Mutating an antibody Fv against acyl carrier protein

The target was acyl carrier protein: MSIEERVKKIIVEQLGVKEEDVKPEASFVEDLGADSLDTVELVMALEEEFDIEIPDEEAEKITTVQSAIDYVQNNQ

The starting Fv, numbered sequentially along each chain, was: VH: QVQLQQSGPELVKPGASVKMSCKASGYDFRYHVMGWVKQRTGQGLEWIGEIVLLFNEVYYNEKFKDKATLTADKSSNTAYMQLSSLTSEDSAVYFCARLEVRGNRALGYWGQGTTVTVSS VL: DIELTQSPASLSASVGETVTITCRASGNIGDSLAWYQQKQGKSPQLLVYKASNLADGVPSRFSGSGSGTQYSLKINSLQPEDFGSYYCQHYESPTSITFGGGTKLEIK

In silico complex, binder last:
Amino acid sequence: MSIEERVKKIIVEQLGVKEEDVKPEASFVEDLGADSLDTVELVMALEEEFDIEIPDEEAEKITTVQSAIDYVQNNQ
Amino acid sequence: QVQLQQSGPELVKPGASVKMSCKASGYDFRYHVMGWVKQRTGQGLEWIGEIVLLFNEVYYNEKFKDKATLTADKSSNTAYMQLSSLTSEDSAVYFCARLEVRGNRALGYWGQGTTVTVSS
Amino acid sequence: DIELTQSPASLSASVGETVTITCRASGNIGDSLAWYQQKQGKSPQLLVYKASNLADGVPSRFSGSGSGTQYSLKINSLQPEDFGSYYCQHYESPTSITFGGGTKLEIK
């Protein structure tokens, strides 16, 4: 599975949203209904899936589906 | 093991401020949310608010937004609550509690409480 | 905002009895309900999360049930250490966490 497909699956699972709603530009908070706890859980799930550590400063920038994909792709 | 160690009791005068601490150990502080709960003697539990450590975001119950200030120091794994303009209504035990992150919205771990007594 | 109505406010029971405490939500909250035990002079302790899941270390004589707007905490075969106060709780949002009014369980 591609990085994009794996990230999308995590978002669907963590946020309980439909796969069709997980568009590149979708904001986790504004478009996908995430709260602060959901976004913490999403960051943790990304770190676990891809075996990476996301610094706090970088985690603050992960606000959209595409930003999550981009971060993982650039930090493999 | 997870532990939340709160600062000791406070005896303060009306109109003053007090700042209490909640030191966390046994887990990765940055990945969690610290909540604060008030309990007056013989009464129930009231939610004050929470701080999301990863993002340094603070959320308050409307009743407490002009009373409480939540902060944290990630380097010392310590959360703080300051109460301002104290009145007798602020005399209570104040708990910190960790909100469970992984699929859970419950308060899984609690500090021992900090007793605040506002004396006239 | 969701309100939680907890009943009874107090309850007297003997060791070995089975008791049920109820919590009613003002609107549908699904499984987003937790139960806490607080012994006198101590901090609350999580008993049940997501309506029916026992927290680690909680004896199997405790059980949570319910969905929608009606929830119950059942304690089978009461032990001396079970006396104290019980609270239900719902997390709606970071600004709106609600506790029930509490149930004081006393030895008869």

All structures were computer models, and the effects on binding were predicted from them rather than measured.

The first mutant changed heavy-chain glycine 103 to aspartate and light-chain tyrosine 91 to arginine. It was predicted to bind better and became the parent. Arg91 reached target Leu37, whereas the tyrosine had made no lasting contact. Asp103 gave up the glycine's marginal contact with target Glu41. Neither mutation was tested alone.

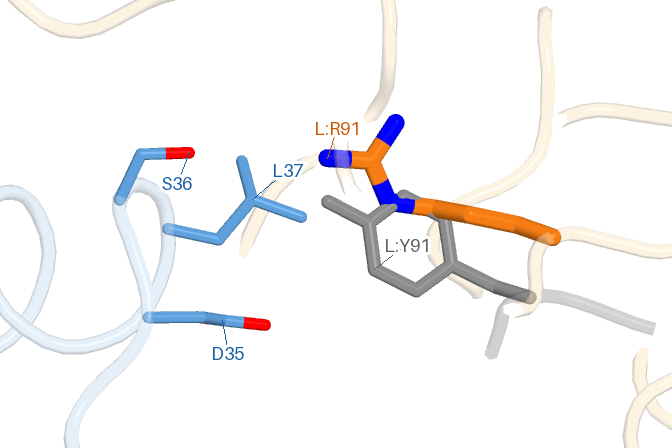
Light-chain tyrosine 91 (gray) to arginine (orange), with target Asp35, Ser36 and Leu37 (blue). Only one of the repeated predictions is pictured each time, with dashes for its possible hydrogen bonds; the text goes by what most predictions agree on, which may be fewer bonds.

Mutating heavy-chain valine 33 to methionine was predicted to impair binding. Both side chains lay against target Leu37, but heavy-chain Leu99 lost its own contact there, suggesting that the longer methionine crowded the site.

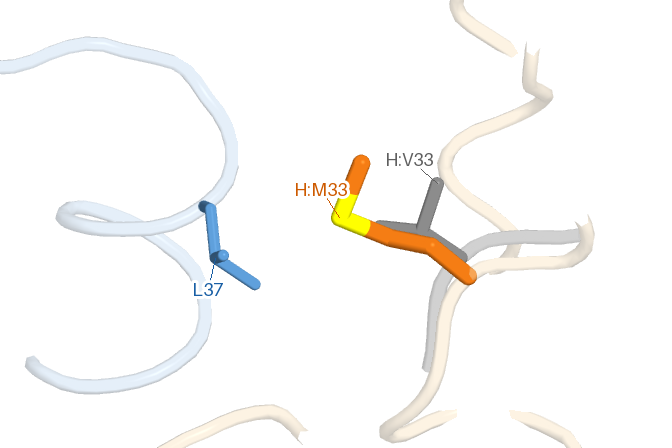
Heavy-chain valine 33 to methionine, with target Leu37.

With heavy-chain tyrosine 31 changed to isoleucine, leucine 54 to tyrosine and leucine 99 to valine, the modelled interface deteriorated. Ile31 kept target Met44 but lost the hydrogen bond to Glu47. Tyr54 bonded to target Glu47 and the Ile54 backbone while leaving Val40, and Val99 still touched target Leu37. The new bonds apparently did not repay the losses.

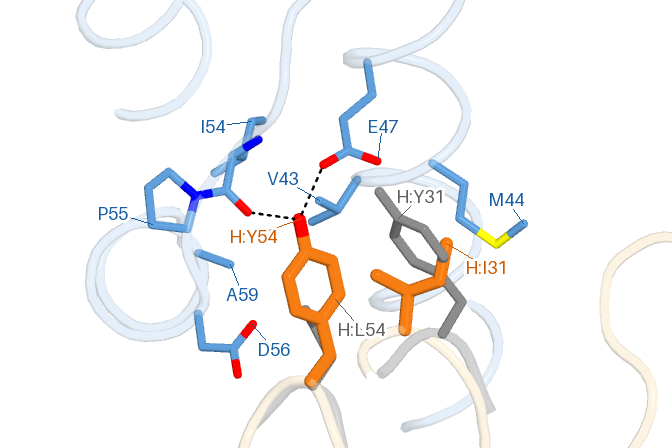
Heavy-chain leucine 54 to tyrosine and tyrosine 31 to isoleucine, with target Met44, Glu47 and Ile54.

Changing heavy-chain arginine 105 to leucine was expected to reduce affinity. Leucine preserved the contact with target Leu37 but could not replace the salt bridges to Asp35, Asp38 and Glu41. This acidic cluster seemed to need a positive partner.

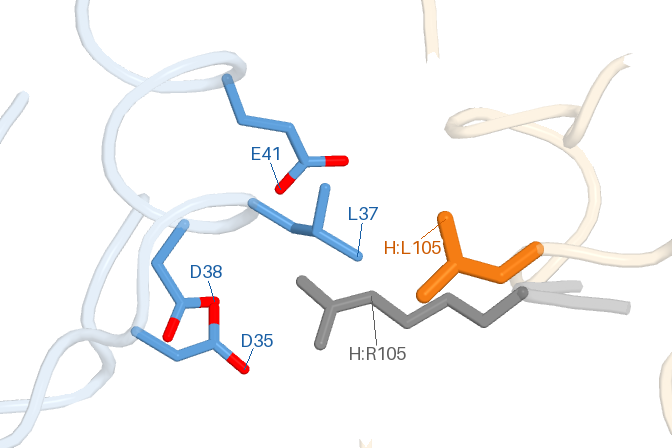
Heavy-chain arginine 105 to leucine, with target Asp35, Leu37, Asp38 and Glu41.

A mutant combining heavy-chain valine 52 to phenylalanine and arginine 105 to tyrosine was far less likely to bind, by the model, and could not be placed reliably. Tyrosine lacked the charge for the arginine's salt bridges, and phenylalanine may have been too large where valine had grazed target Ser36 and Val40.

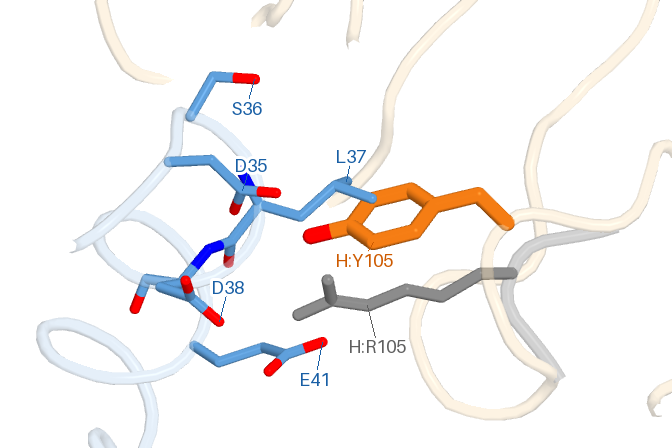
Heavy-chain arginine 105 to tyrosine, overlaid on the parent's pose, with target Asp35, Asp38 and Glu41.

Mutating heavy-chain asparagine 104 to threonine was predicted to improve binding greatly, and the mutation was carried forward. Neither residue made a stable contact, so the effect was probably indirect, perhaps through the shape of the CDR-H3 loop. Heavy-chain Arg102 exchanged a backbone hydrogen bond to target Glu41 for a salt bridge. Heavy-chain Val101 shifted from target Met44 to Val40, and heavy-chain Phe55 reached target Val43.

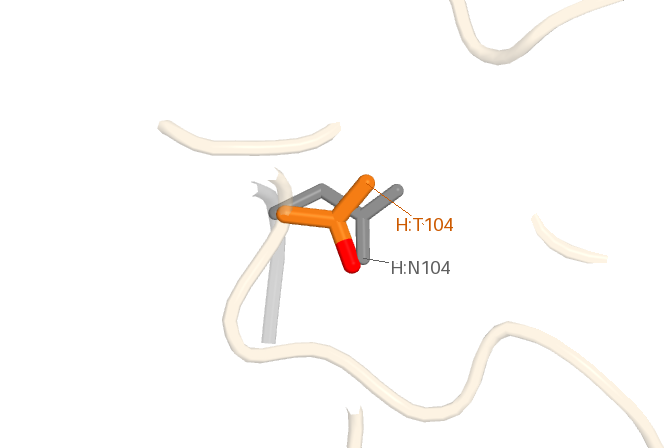
Heavy-chain asparagine 104 to threonine, with no target residue near enough to draw.

When heavy-chain tyrosine 31 was changed to phenylalanine and light-chain arginine 91 to asparagine, the modelled interface deteriorated sharply. In the parent, Arg91 now formed a salt bridge to target Asp35 and a hydrogen bond to Ser36 besides touching Leu37. Asn91 kept none of these. Phe31 added nonpolar contacts with target Val40 and Val43 but lacked the hydroxyl that had bonded to Glu47.

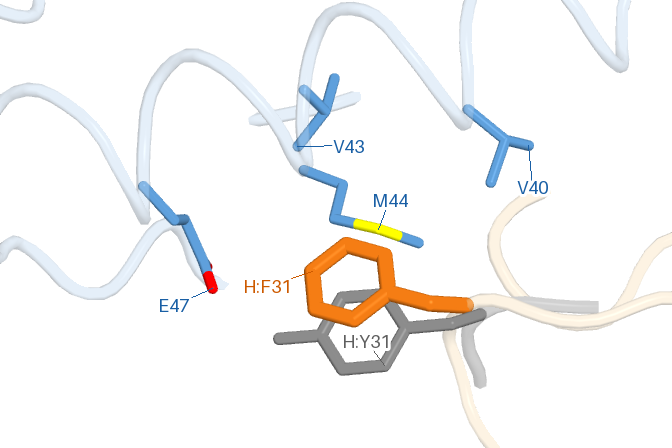
Heavy-chain tyrosine 31 to phenylalanine, with target Val40, Val43, Met44 and Glu47.

Heavy-chain valine 52 to glutamate, paired with light-chain proline 94 to aspartate, was expected to reduce affinity greatly. Both new residues touched target Ser36, and Asp94 bonded to its backbone, but heavy-chain Arg102 lost its salt bridge to target Glu41. Adding negative charge near target Asp35 probably cost more than the new contacts supplied.

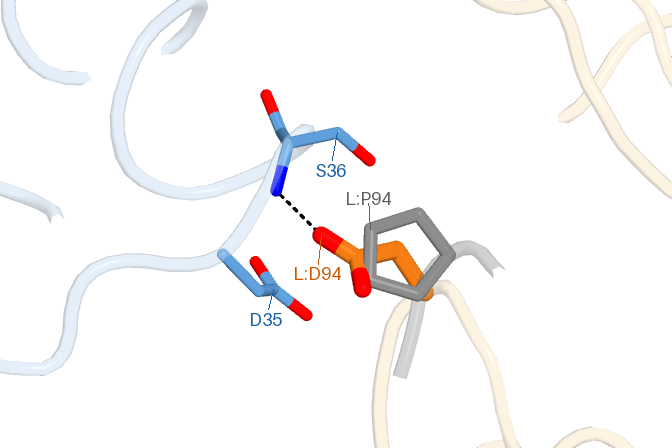
Light-chain proline 94 to aspartate, with target Asp35 and Ser36.

With heavy-chain histidine 32 changed to glutamine, methionine 34 to isoleucine and leucine 99 to phenylalanine, the modelled interface improved, and this mutant became the parent. Of the three positions, only 99 contacted the target, resting against Leu37 before and after. Heavy-chain Tyr31 and Val52 gained contacts with target Val40 and Ser36, respectively. The ring may have covered Leu37 better, but indirect effects of the other mutations could not be excluded.

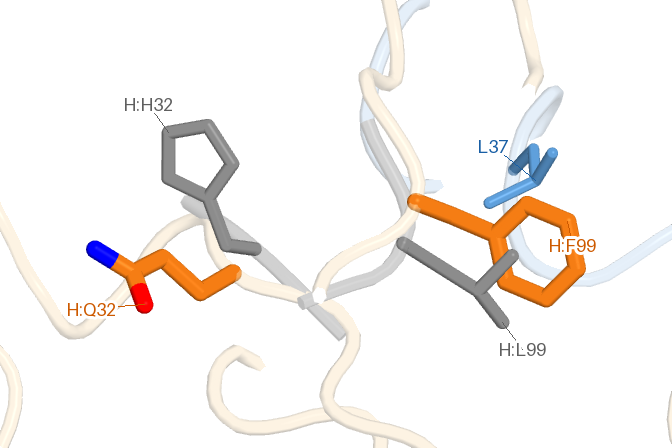
Heavy-chain leucine 99 to phenylalanine and histidine 32 to glutamine, with target Leu37.

Changing heavy-chain arginine 30 to leucine was predicted to impair binding severely. The arginine had formed salt bridges to target Glu47 and Asp56 and a hydrogen bond to the Ile54 backbone, whereas leucine merely lay against Asp56. This single mutation pointed to the polar network as a major anchor.

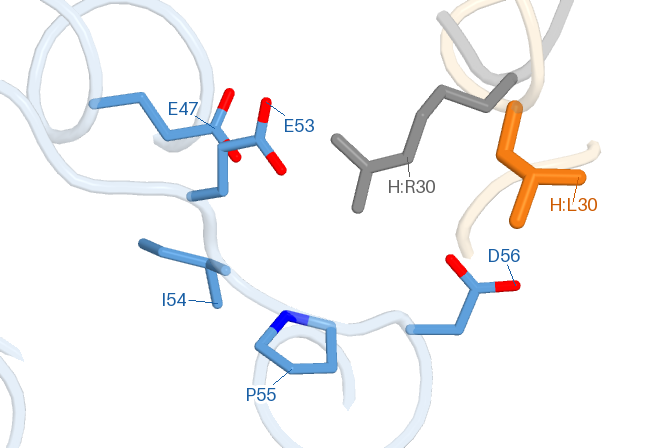
Heavy-chain arginine 30 to leucine, with target Glu47, Ile54 and Asp56.

The next mutant changed heavy-chain valine 33 to phenylalanine, leucine 54 to arginine and arginine 102 to lysine. It was predicted to bind far worse, with no dependable structure to show why. In the parent, Val33 had touched target Leu37, Leu54 had covered target Val40 and Val43, and Arg102 had paired with target Glu41 and Glu48.

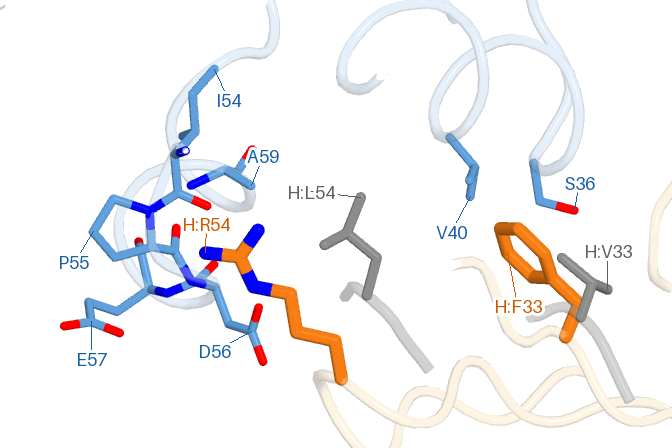
Heavy-chain leucine 54 to arginine and valine 33 to phenylalanine, overlaid on the parent's pose, with target Ser36, Val40 and Asp56.

Heavy-chain valine 52 to isoleucine and light-chain arginine 91 to lysine together made the Fv far less likely to bind, by the model, and left its placement uncertain. Although both mutations were conservative, lysine may not have reproduced arginine's simultaneous bonds to target Asp35 and Ser36, and isoleucine may have crowded that serine.

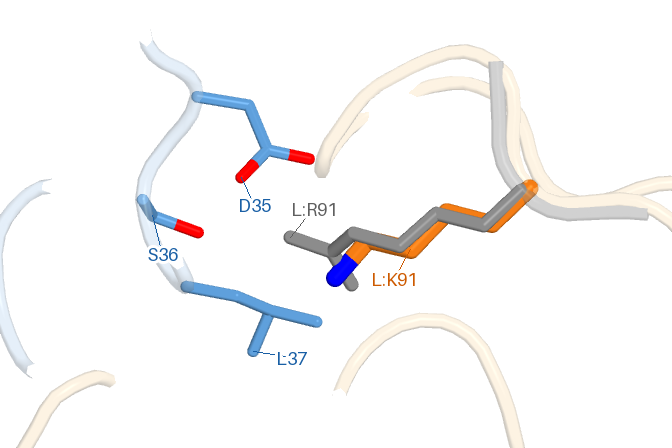
Light-chain arginine 91 to lysine, overlaid on the parent's pose, with target Asp35, Ser36 and Leu37.

Mutating heavy-chain phenylalanine 55 to glycine was expected to reduce affinity. The ring had spanned target Thr39, Val40, Val43, Ala59 and Glu60. Glycine only brushed target Asp56 and Glu60, presumably leaving this largely nonpolar patch uncovered.

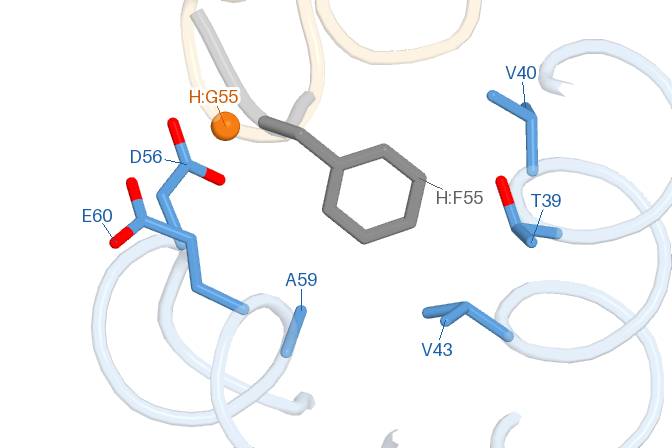
Heavy-chain phenylalanine 55 to glycine, with target Thr39, Val40, Val43, Ala59 and Glu60.

A mutant carrying heavy-chain arginine 30 to phenylalanine, valine 33 to threonine and phenylalanine 55 to glutamine was predicted to bind much worse. No reliable complex emerged. Plausible causes were the loss of charge facing target Glu47 and Asp56 and the introduction of polar groups beside target Leu37 and Val40.

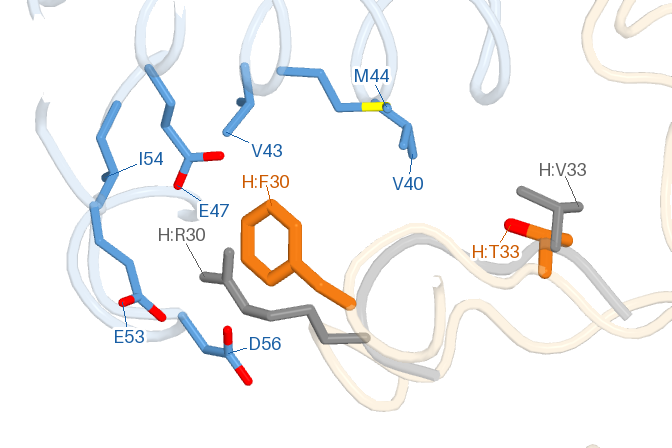
Heavy-chain arginine 30 to phenylalanine and valine 33 to threonine, overlaid on the parent's pose, with target Val40, Glu47 and Asp56.

When heavy-chain leucine 54 was changed to lysine, heavy-chain phenylalanine 99 to valine and light-chain proline 94 to serine, the modelled interface deteriorated greatly. Lys54 left target Val40 and Val43 for Asp56 and the Ile54 backbone. Heavy-chain Arg30 lost both those partners and target Glu47, turning to Glu53, which suggested competition between the two positive side chains. Val99 retained target Leu37, while Ser94 traded contact with target Asp35 for a hydrogen bond to Ser36.

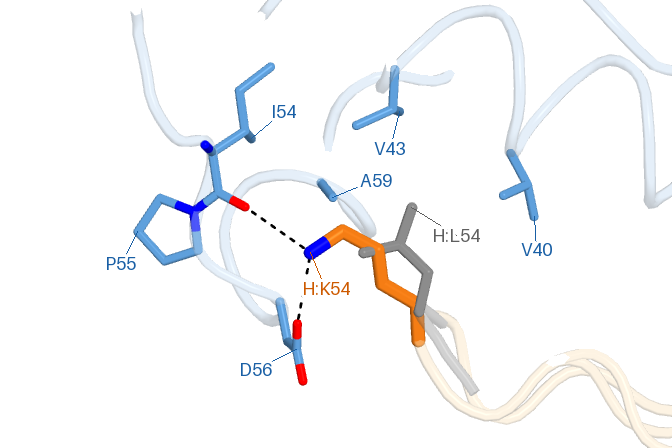
Heavy-chain leucine 54 to lysine, with target Val40, Val43, Ile54 and Asp56.

Changing heavy-chain tyrosine 59 to lysine and arginine 105 to lysine was predicted to impair binding. Lys59 lost only a faint contact with target Ser36, and Lys105 kept the salt bridges to target Asp38 and Glu41. The cost may have arisen nearby, where target Glu41 lost its contact with heavy-chain Val101 and its salt bridge to heavy-chain Arg102.

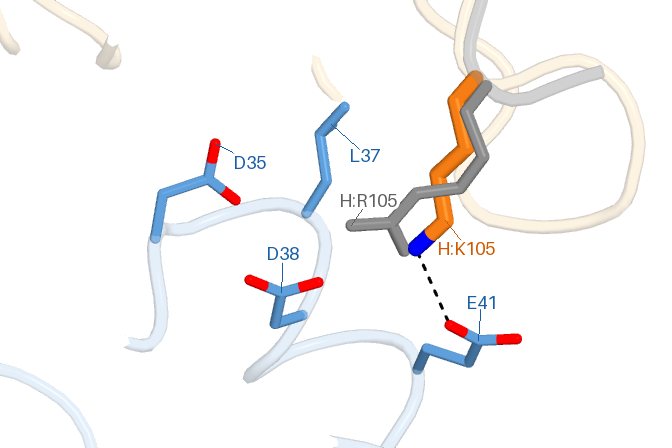
Heavy-chain arginine 105 to lysine, with target Leu37, Asp38 and Glu41.

With heavy-chain arginine 30 mutated to threonine and tyrosine 31 to histidine, the Fv was much less likely to bind, by the model. Its position on the target was unresolved. Both original residues had bonded to target Glu47, which the shorter replacements may have failed to reach.

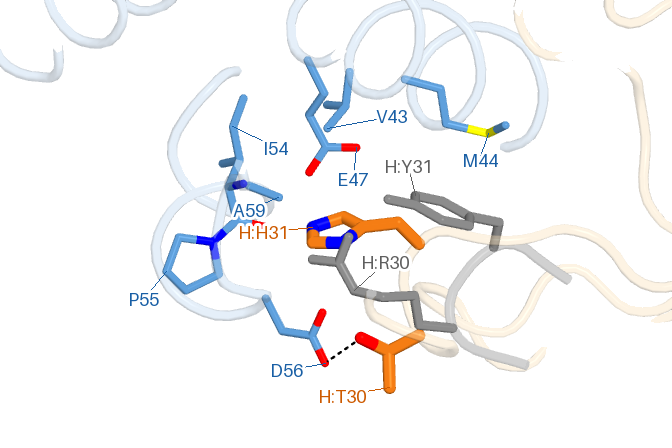
Heavy-chain tyrosine 31 to histidine and arginine 30 to threonine, with target Met44, Glu47 and Asp56.

Heavy-chain valine 52 to alanine, combined with light-chain arginine 91 to methionine, was expected to reduce affinity sharply. Ala52 no longer reached target Ser36. Met91 kept target Leu37 but lost the bonds to Asp35 and Ser36, suggesting that nonpolar contact alone was insufficient there.

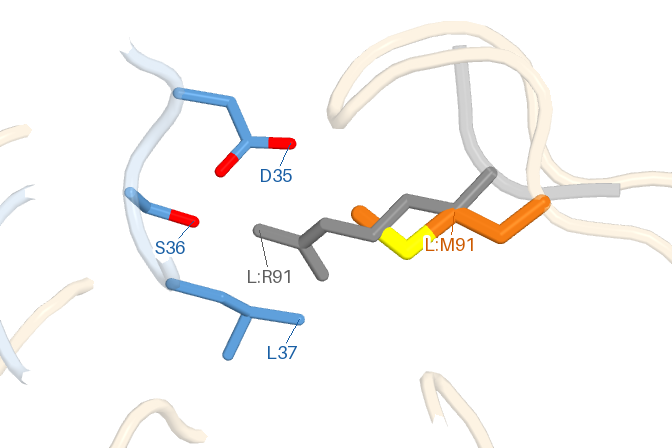
Light-chain arginine 91 to methionine, with target Asp35, Ser36 and Leu37.

The best design carried heavy-chain Gln32, Ile34, Phe99, Asp103 and Thr104 with light-chain Arg91. Its interface was modelled with confidence, and it was predicted to bind far better than the starting Fv.

Its sequence was: VH: QVQLQQSGPELVKPGASVKMSCKASGYDFRYQVIGWVKQRTGQGLEWIGEIVLLFNEVYYNEKFKDKATLTADKSSNTAYMQLSSLTSEDSAVYFCARFEVRDTRALGYWGQGTTVTVSS VL: DIELTQSPASLSASVGETVTITCRASGNIGDSLAWYQQKQGKSPQLLVYKASNLADGVPSRFSGSGSGTQYSLKINSLQPEDFGSYYCQHRESPTSITFGGGTKLEIK

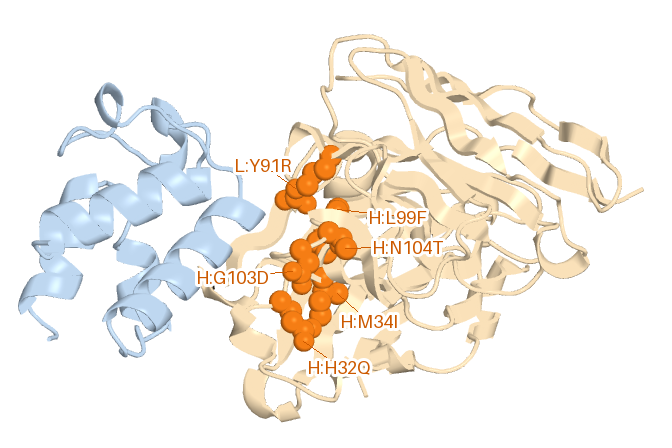
The final complex, with the target pale blue, the Fv pale orange and the mutated side chains as orange spheres.

The predictions favored a nonpolar center flanked by positive charge. Arginines suited the acidic flanks: heavy-chain Arg30 faced target Glu47 and Asp56, heavy-chain Arg102 faced Glu41 and Glu48, heavy-chain Arg105 faced Asp38 and Glu41, and light-chain Arg91 faced Asp35. In the center, heavy-chain Val33, Phe99 and Val101 surrounded target Leu37, while heavy-chain Leu54 and Phe55 covered target Val40 and Val43. Heavy-chain Tyr31 supplied a ring for target Met44 and a hydroxyl for Glu47, and threonine was favored at heavy-chain position 104 despite making no direct contact.

The predictions disfavored removing the charge at heavy-chain position 30 or 105, lengthening heavy-chain Val33 or stripping the ring from heavy-chain Phe55. Combined mutants also argued, less directly, against adding acids near target Asp35, exchanging interface arginines for lysine, replacing heavy-chain Val52 or placing a competing positive charge at heavy-chain position 54.